The target, a carboxyltransferase domain-containing protein from Actinomycetota (possibly one domain of it): MLVRRYGWDGLLLEVDDPAAWFRALRAARERGALSCEEIVPAARTVLLRGVRGEPRWAELAPAAAPPAPPQQVDVPVHWDGPDHDAVAAAWQTDPARVLRETVFTVAFCGFAPGFGYLTGLPERRWLPRLASPRTRVPAGSVALAGPYAGIYPRSSPGGWQLVGRTDAVLFDLDREPPALLAPGTLVRFTDA

The starting design, an 86-residue minibinder: GSLDYYFEIFPSEDGKKYFIKDKLSGEIIEISKDQYEALLKVRNGKFEPTEEDLDIIYSLKAKVEFTNIDISVILFSVLKPFIYKR

Structure prediction before any mutation:
Amino acid sequence: MLVRRYGWDGLLLEVDDPAAWFRALRAARERGALSCEEIVPAARTVLLRGVRGEPRWAELAPAAAPPAPPQQVDVPVHWDGPDHDAVAAAWQTDPARVLRETVFTVAFCGFAPGFGYLTGLPERRWLPRLASPRTRVPAGSVALAGPYAGIYPRSSPGGWQLVGRTDAVLFDLDREPPALLAPGTLVRFTDA
Amino acid sequence: GSLDYYFEIFPSEDGKKYFIKDKLSGEIIEISKDQYEALLKVRNGKFEPTEEDLDIIYSLKAKVEFTNIDISVILFSVLKPFIYKR
Repeated sequence: MLVRRYGWDGLLLEVDDPAAWFRALRAARERGALSCEEIVPAARTVLLRGVRGEPRWAELAPAAAPPAPPQQVDVPVHWDGPDHDAVAAAWQTDPARVLRETVFTVAFCGFAPGFGYLTGLPERRWLPRLASPRTRVPAGSVALAGPYAGIYPRSSPGGWQLVGRTDAVLFDLDREPPALLAPGTLVRFTDA
Repeated sequence: GSLDYYFEIFPSEDGKKYFIKDKLSGEIIEISKDQYEALLKVRNGKFEPTEEDLDIIYSLKAKVEFTNIDISVILFSVLKPFIYKR
């Protein structure tokens, strides 16, 4: 683990398991062992913003024990994405079946408001990004890249392989919270 | 607010290209003129989210994410208060 000062009052942790650190740090803040304003997990890092005092990292390290039951979101999917058949060929099976049978976890959010990076795919299913990103990926596109699944909340450029689409609203400023997906949320894909 | 503490934004010397630099890692990513101008609004405290501004933010984050997911997540966390401002 490497800890670096970053920003005015921030600490960047470079860790092997950012999701486990996120859960442990959030729990530590709830019990008063950590004082910070925001905890931001990513692929290889956790950013702490607004840190007060000196964190005692050995006391904050994640335990192996599972957390309290997480919230779950079902996402209905039309399995008509433009890369569906290429993914089916690469996997030698139906992508809809693989995704329906996988329990995904939102590891972190980013890229765009409402976009969650979903983990749970076994390594044998990991796919590369497209060699040439699309200039416009439609809103609601259900996509795969490396260890991640994700859902595009708005149309945008993107290089992830597109297996389907959902009518689920990933981000809505009139909703509380605006984002459907938060770190630690379980996501299950279903047939629309 | 805090954009300048995490990132530098700047044009090339000839003014034809635009960049964002992560101050911690030193990584530099080329961005479009529209993306650079949106970040100037954030830096100056004048960014108010419109539909067009959200499209520019999505394209910026897609470009940064393509290069480095971790930098993209940090950039998004910095921009989040300006996007979600109520």

The target site combines nonpolar surface around Phe108, Phe111 and Pro113 with polar groups from Tyr117, Arg129, Arg154 and the Ala42 to Thr45 loop. Binder helices 3 and 4 cover most of it, while helix 1 and a loop reach toward target Tyr6. All structures here, and all verdicts on whether binding improves, weakens or holds, are computed rather than measured.

## Round 1: Y58E and E65N

In binder helix 3, Tyr58 rests against target Ala112, Pro113 and Arg154. Binder Glu65 touches target Phe111, hydrogen-bonds to Tyr117 and forms a salt bridge with Arg129. The variant is predicted to bind far worse, so the start remains the current lead. No reliable binding arrangement emerges. Losing either the ring or the salt bridge could be responsible.

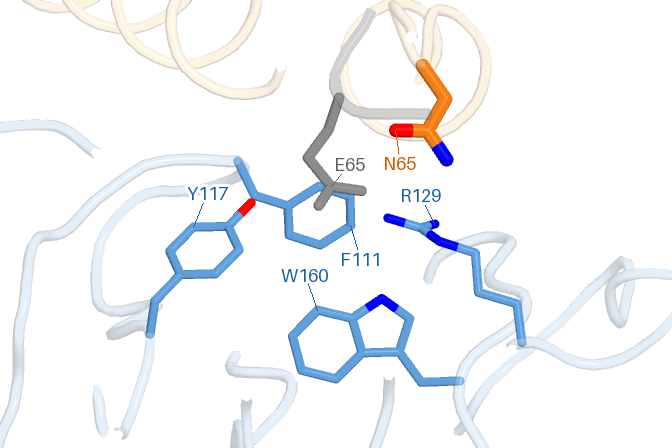
E65N beside target Phe111, Tyr117, Arg129 and Trp160, with the old side chain gray, the new one orange and target residues blue. Here and below, any dashes link polar atoms that lie close in one sampled model; the text goes by what most predictions agree on, which may be fewer bonds.

## Round 2: I69V and S72A

In binder helix 4, Ile69 contacts target Phe108, Tyr117 and Tyr148, while Ser72 grazes target Phe111. Predicted binding improves, and both substitutions are kept. Val69 retains target Phe108 and Tyr117, Ala72 has no lasting contact, and binder Lys61 gains target Phe115. Valine may fit more easily, or alanine may stabilize the helix.

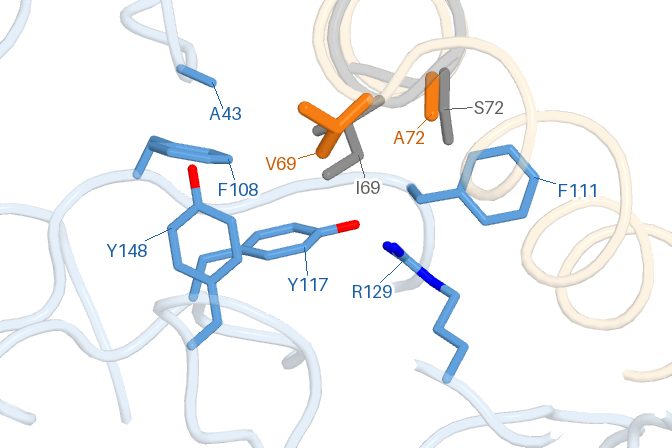
I69V and S72A with target Phe108, Phe111, Tyr117 and Tyr148.

## Round 3: E65F

In the current lead, Glu65 hydrogen-bonds to target Tyr117 and Trp160 and pairs with Arg129. With phenylalanine, the design is predicted to bind far worse and is dropped. It cannot be placed on the target with confidence, probably because the ring supplies neither charge nor hydrogen bonds.

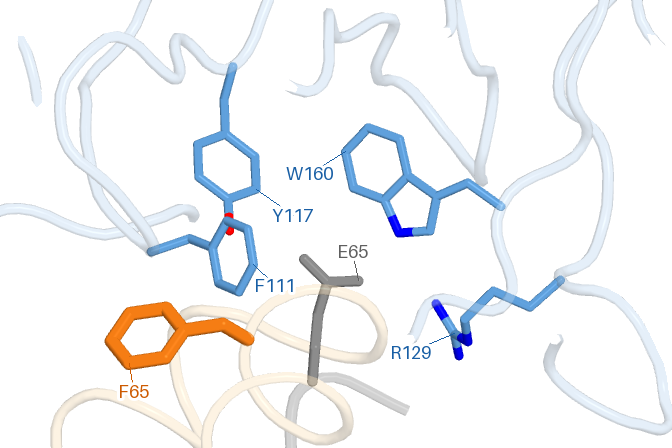
E65F with target Phe111, Tyr117, Arg129 and Trp160.

## Round 4: E65F and V69I

Binder Glu65 bonds to target Tyr117, Arg129 and Trp160, and binder Val69 sits against target Phe108 and Tyr117. This pair is predicted to bind far worse, leaving the lead unchanged. The complex is too uncertain to inspect, but E65F alone is enough for such a loss.

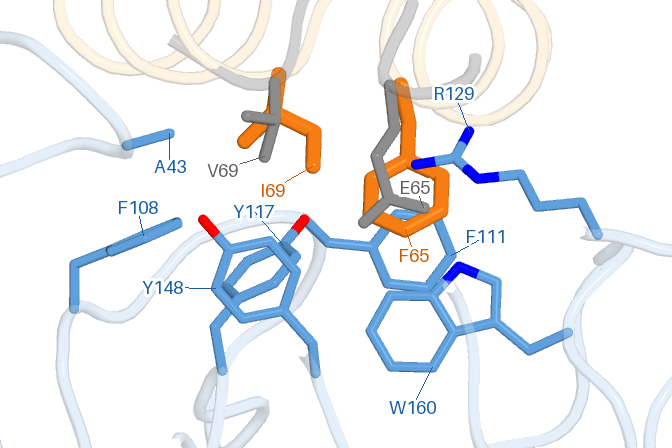
E65F and V69I with target Phe108, Tyr117, Arg129, Tyr148 and Trp160.

## Round 5: S59Y and E65Y

Binder Ser59 touches target Pro157, while binder Glu65 engages target Tyr117, Arg129 and Trp160. The prediction is far worse binding, and neither tyrosine is kept. No dependable pose results. A hydroxyl on a bulky ring is probably a poor replacement for a carboxylate, though crowding at position 59 could contribute.

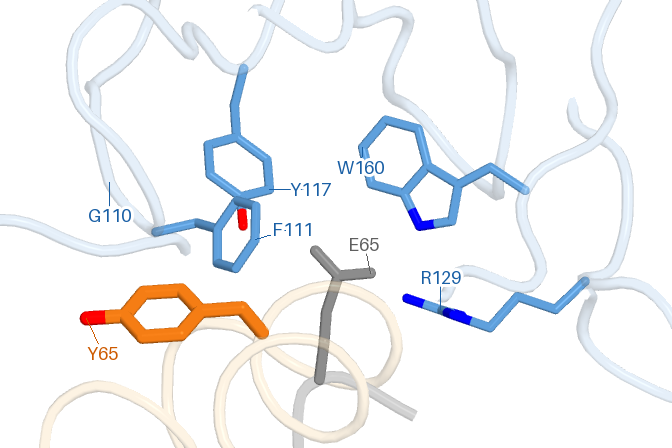
E65Y with target Phe111, Tyr117, Arg129 and Trp160.

## Round 6: L24E and V73F

Leu24, in a binder loop, lies against target Arg4, Tyr6 and Leu12. Val73, in helix 4, meets target Ala42 and Phe108. The variant is predicted to bind far worse and is set aside. Its placement is unresolved. Charge on a largely nonpolar contact, or a large ring in a valine-sized space, could explain the loss.

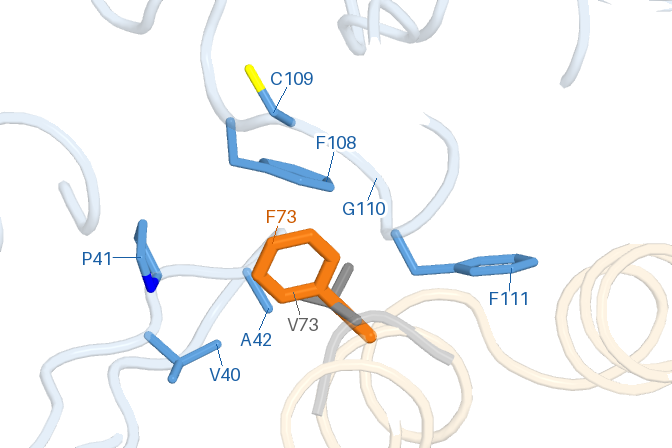
V73F with target Val40, Ala42, Phe108 and Phe111.

## Round 7: Y6S and V78Y

The binder's Tyr6, in helix 1, contacts the target's Tyr6, Gly7 and Leu47. Binder Val78, in helix 4, only brushes target Arg49. Binding is predicted to be worse, so the lead stands. Ser6 keeps only target Tyr6, while Tyr78 leans on target Arg49. The added contact may not repay the packing lost from helix 1.

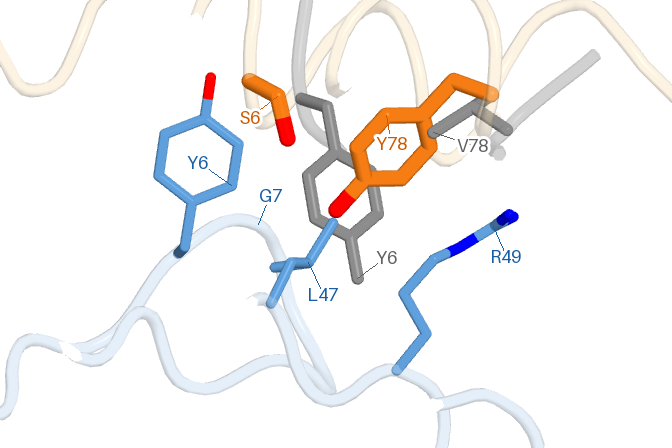
Y6S and V78Y with target Tyr6, Gly7, Leu47 and Arg49.

## Round 8: E65R

This substitution reverses the charge of binder Glu65, the partner of target Tyr117, Arg129 and Trp160. The design is predicted to bind far worse and is discarded. No convincing complex forms in the model, plausibly because the new arginine repels target Arg129.

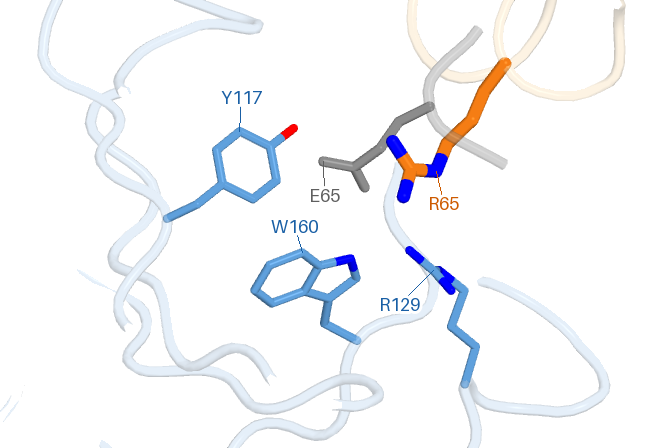
E65R with target Tyr117, Arg129 and Trp160.

## Round 9: K63Y

Lys63, in binder helix 3, makes no persistent contact with the target. The tyrosine variant is predicted to bind better and becomes the current lead. Tyr63 makes no persistent contact either. Elsewhere, binder Asp70 gains packing against target Thr45, and binder Tyr84 loses target Phe171. These contacts do not clearly explain the gain.

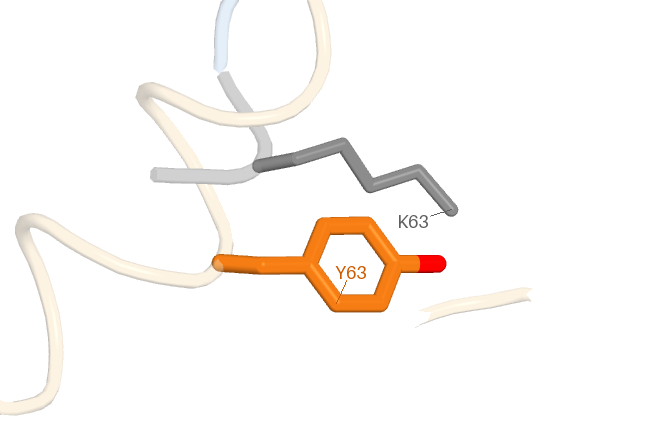
K63Y, with no target residue near enough to draw.

## Round 10: E65D

Aspartate keeps the charge of binder Glu65 but shortens the side chain that meets target Tyr117, Arg129 and Trp160. Predicted binding is far worse, and glutamate stays. Asp65 has no stable target contact, although binder Phe76 gains target Gly110, Ala112 and Pro113. Charge alone seems insufficient: the carboxylate must also reach its partners.

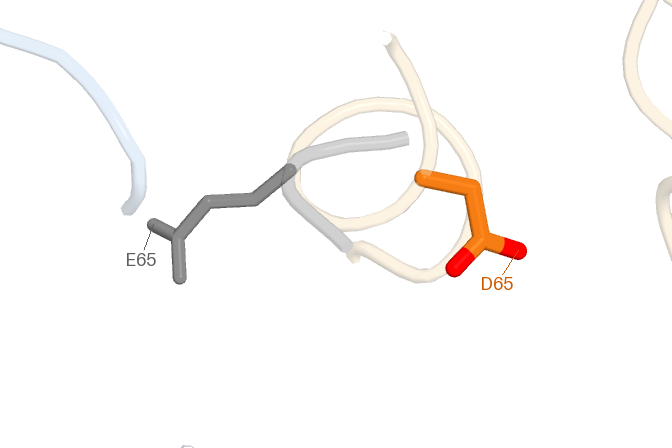
E65D, with the old binder laid onto the new pose and no target residue near enough to draw.

## Round 11: V69I

Binder Val69, which contacts target Phe108 and Tyr117, returns to isoleucine. The result is predicted to bind worse, so valine is retained. Ile69 adds target Tyr148, binder Ala62 moves from target Pro133 to Pro157, and binder Phe76 gains target Gly110 and Ala112. The extra bulk may alter how the helices sit, but the contacts give no clear reason for the loss.

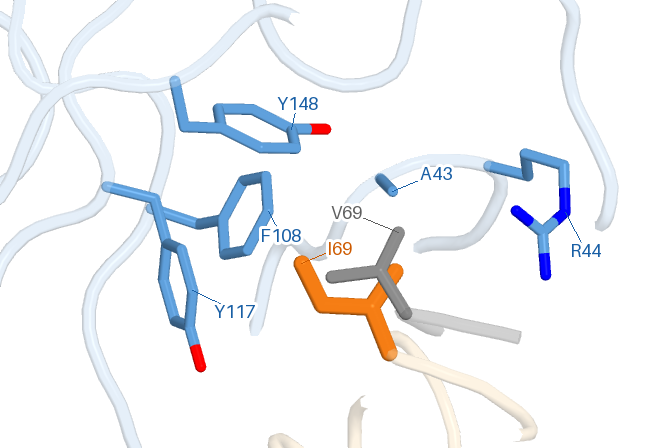
V69I with target Ala43, Phe108, Tyr117 and Tyr148.

## Round 12: E65F and F66Y

Binder Glu65 and Phe66 both lie against target Arg129, and the glutamate also bonds to target Tyr117 and Trp160. This variant is predicted to bind far worse and is not carried forward. It has no trustworthy pose. Losing the glutamate probably masks whatever Tyr66 does.

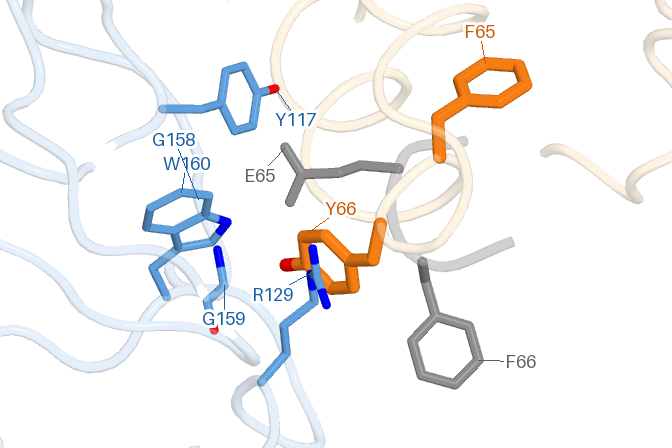
E65F and F66Y laid onto the earlier design's pose, with target Tyr117, Arg129, Gly159 and Trp160.

## Round 13: Y6L and Y58F

Binder Tyr6 touches target Tyr6 and Gly7, while binder Tyr58 contacts target Phe111, Ala112, Arg154 and Ser156. Far worse binding is predicted, and the lead keeps both tyrosines. Leu6 loses steady contact, and Phe58 only skims target Phe111. The binder shifts, and its Asp22 no longer hydrogen-bonds to target Tyr6. Either tyrosine may help set the binder's orientation.

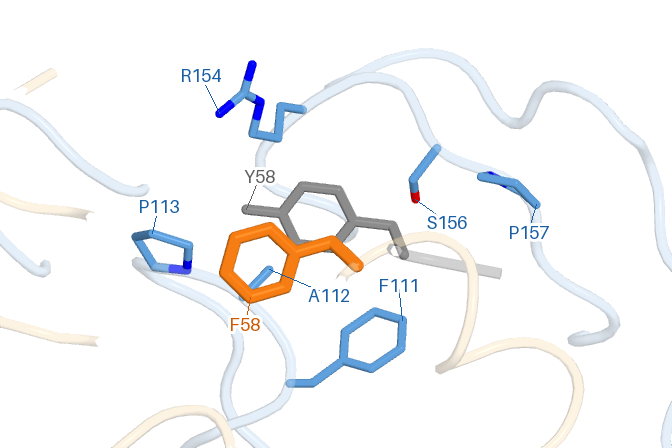
Y58F with target Phe111, Ala112, Pro113, Arg154 and Ser156.

## Round 14: K61L and F66Y

In binder helix 3, Lys61 lies along target Phe111 and Phe115, and Phe66 touches target Arg129. The pair is predicted to bind better and joins the current lead. Leu61 keeps target Phe111. Tyr66 contacts target Arg129, Pro133 and Gly159 and hydrogen-bonds to the backbone of Leu130 and Ala131. Binder Tyr63 now reaches target Pro133. The new hydroxyl may secure this loop, and leucine may suit its aromatic neighbor, but neither effect is isolated.

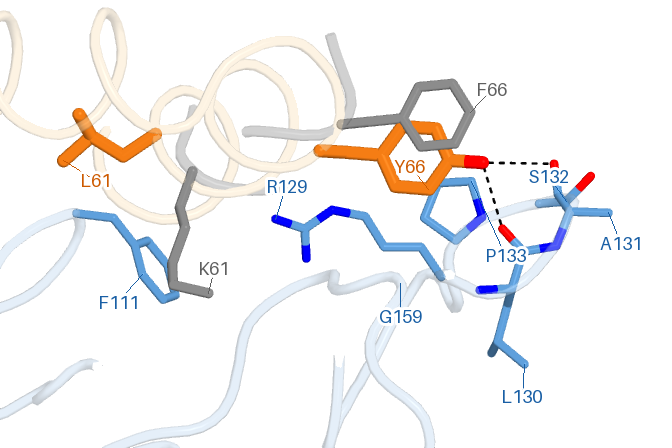
F66Y and K61L, with the old binder laid onto the new pose, beside target Phe111, Arg129, Leu130, Ala131 and Pro133.

## Round 15: V69I

Binder Val69 now contacts target Ala43, Phe108 and Tyr117. With isoleucine, predicted binding is about the same, and the lead keeps valine. Ile69 holds those contacts and adds target Tyr148. Compared with round 11, this suggests that the cost of the larger side chain depends on the surrounding residues.

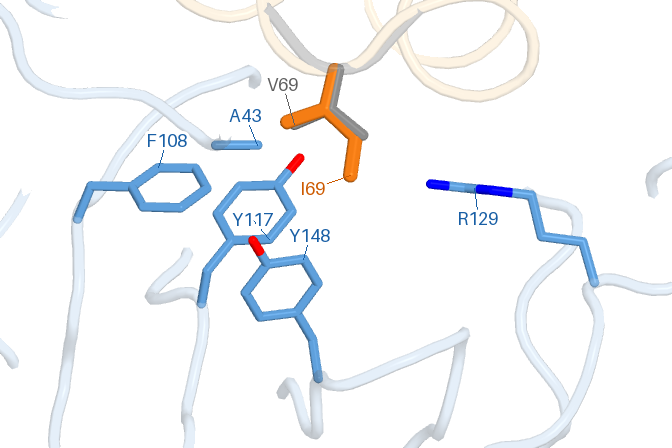
V69I with target Ala43, Phe108, Tyr117, Arg129 and Tyr148.

## Round 16: Y63L and E65Q

Binder Tyr63 rests on target Pro133 and Pro157. Binder Glu65 touches target Phe111 and bonds to Tyr117, Arg129 and Trp160. The variant is predicted to bind worse and is not adopted. Leu63 loses the prolines. Gln65 still hydrogen-bonds to target Tyr117 and touches Phe111 and Trp160, but lacks the salt bridge and the hydrogen bond to Trp160. Glutamine's matching length may preserve part of the fit, and either substitution could account for the decline.

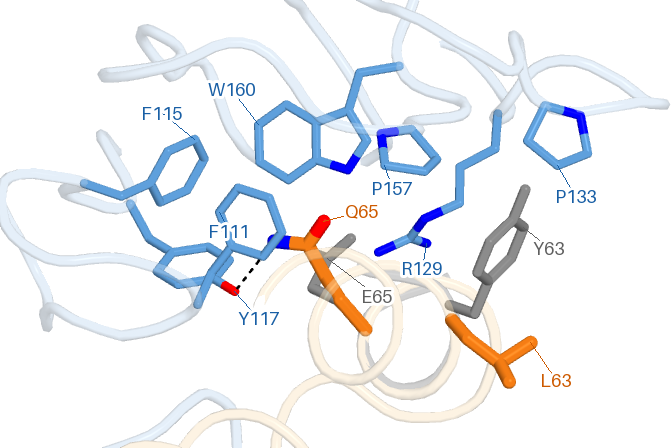
E65Q and Y63L with target Tyr117, Arg129, Pro133, Pro157 and Trp160.

## The resulting design

The best design overall comes from round 14. It carries K61L, K63Y, F66Y, I69V and S72A, and is predicted to bind far better than the start.

Its sequence: GSLDYYFEIFPSEDGKKYFIKDKLSGEIIEISKDQYEALLKVRNGKFEPTEEDLDIIYSLLAYVEYTNVDIAVILFSVLKPFIYKR

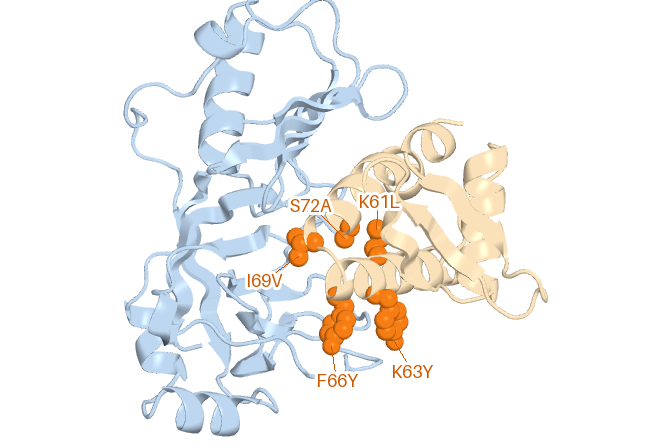
The whole final complex, with the target pale blue, the binder pale orange and side chains that differ from the start as orange spheres.

## What the target wants

The predictions most clearly favor glutamate at binder position 65, with the charge and length to engage target Tyr117, Arg129 and Trp160. Around it, they favor tyrosine at 63 near target Pro133 and Pro157, and the combination of leucine at 61 on target Phe111 with tyrosine at 66 bonding to the loop backbone. At 69, compact valine does as well as isoleucine or better.

The modelled interface also rests on binder Asp70, which hydrogen-bonds to target Ala43 through Thr45, and on nonpolar packing by binder Ile74 and Phe76, though these positions go untested.

The predictions argue against aromatic, positive or shorter side chains at 65. They also favor keeping binder Tyr6, Leu24, Tyr58 and Val73, with less certainty, because each is replaced only alongside another substitution.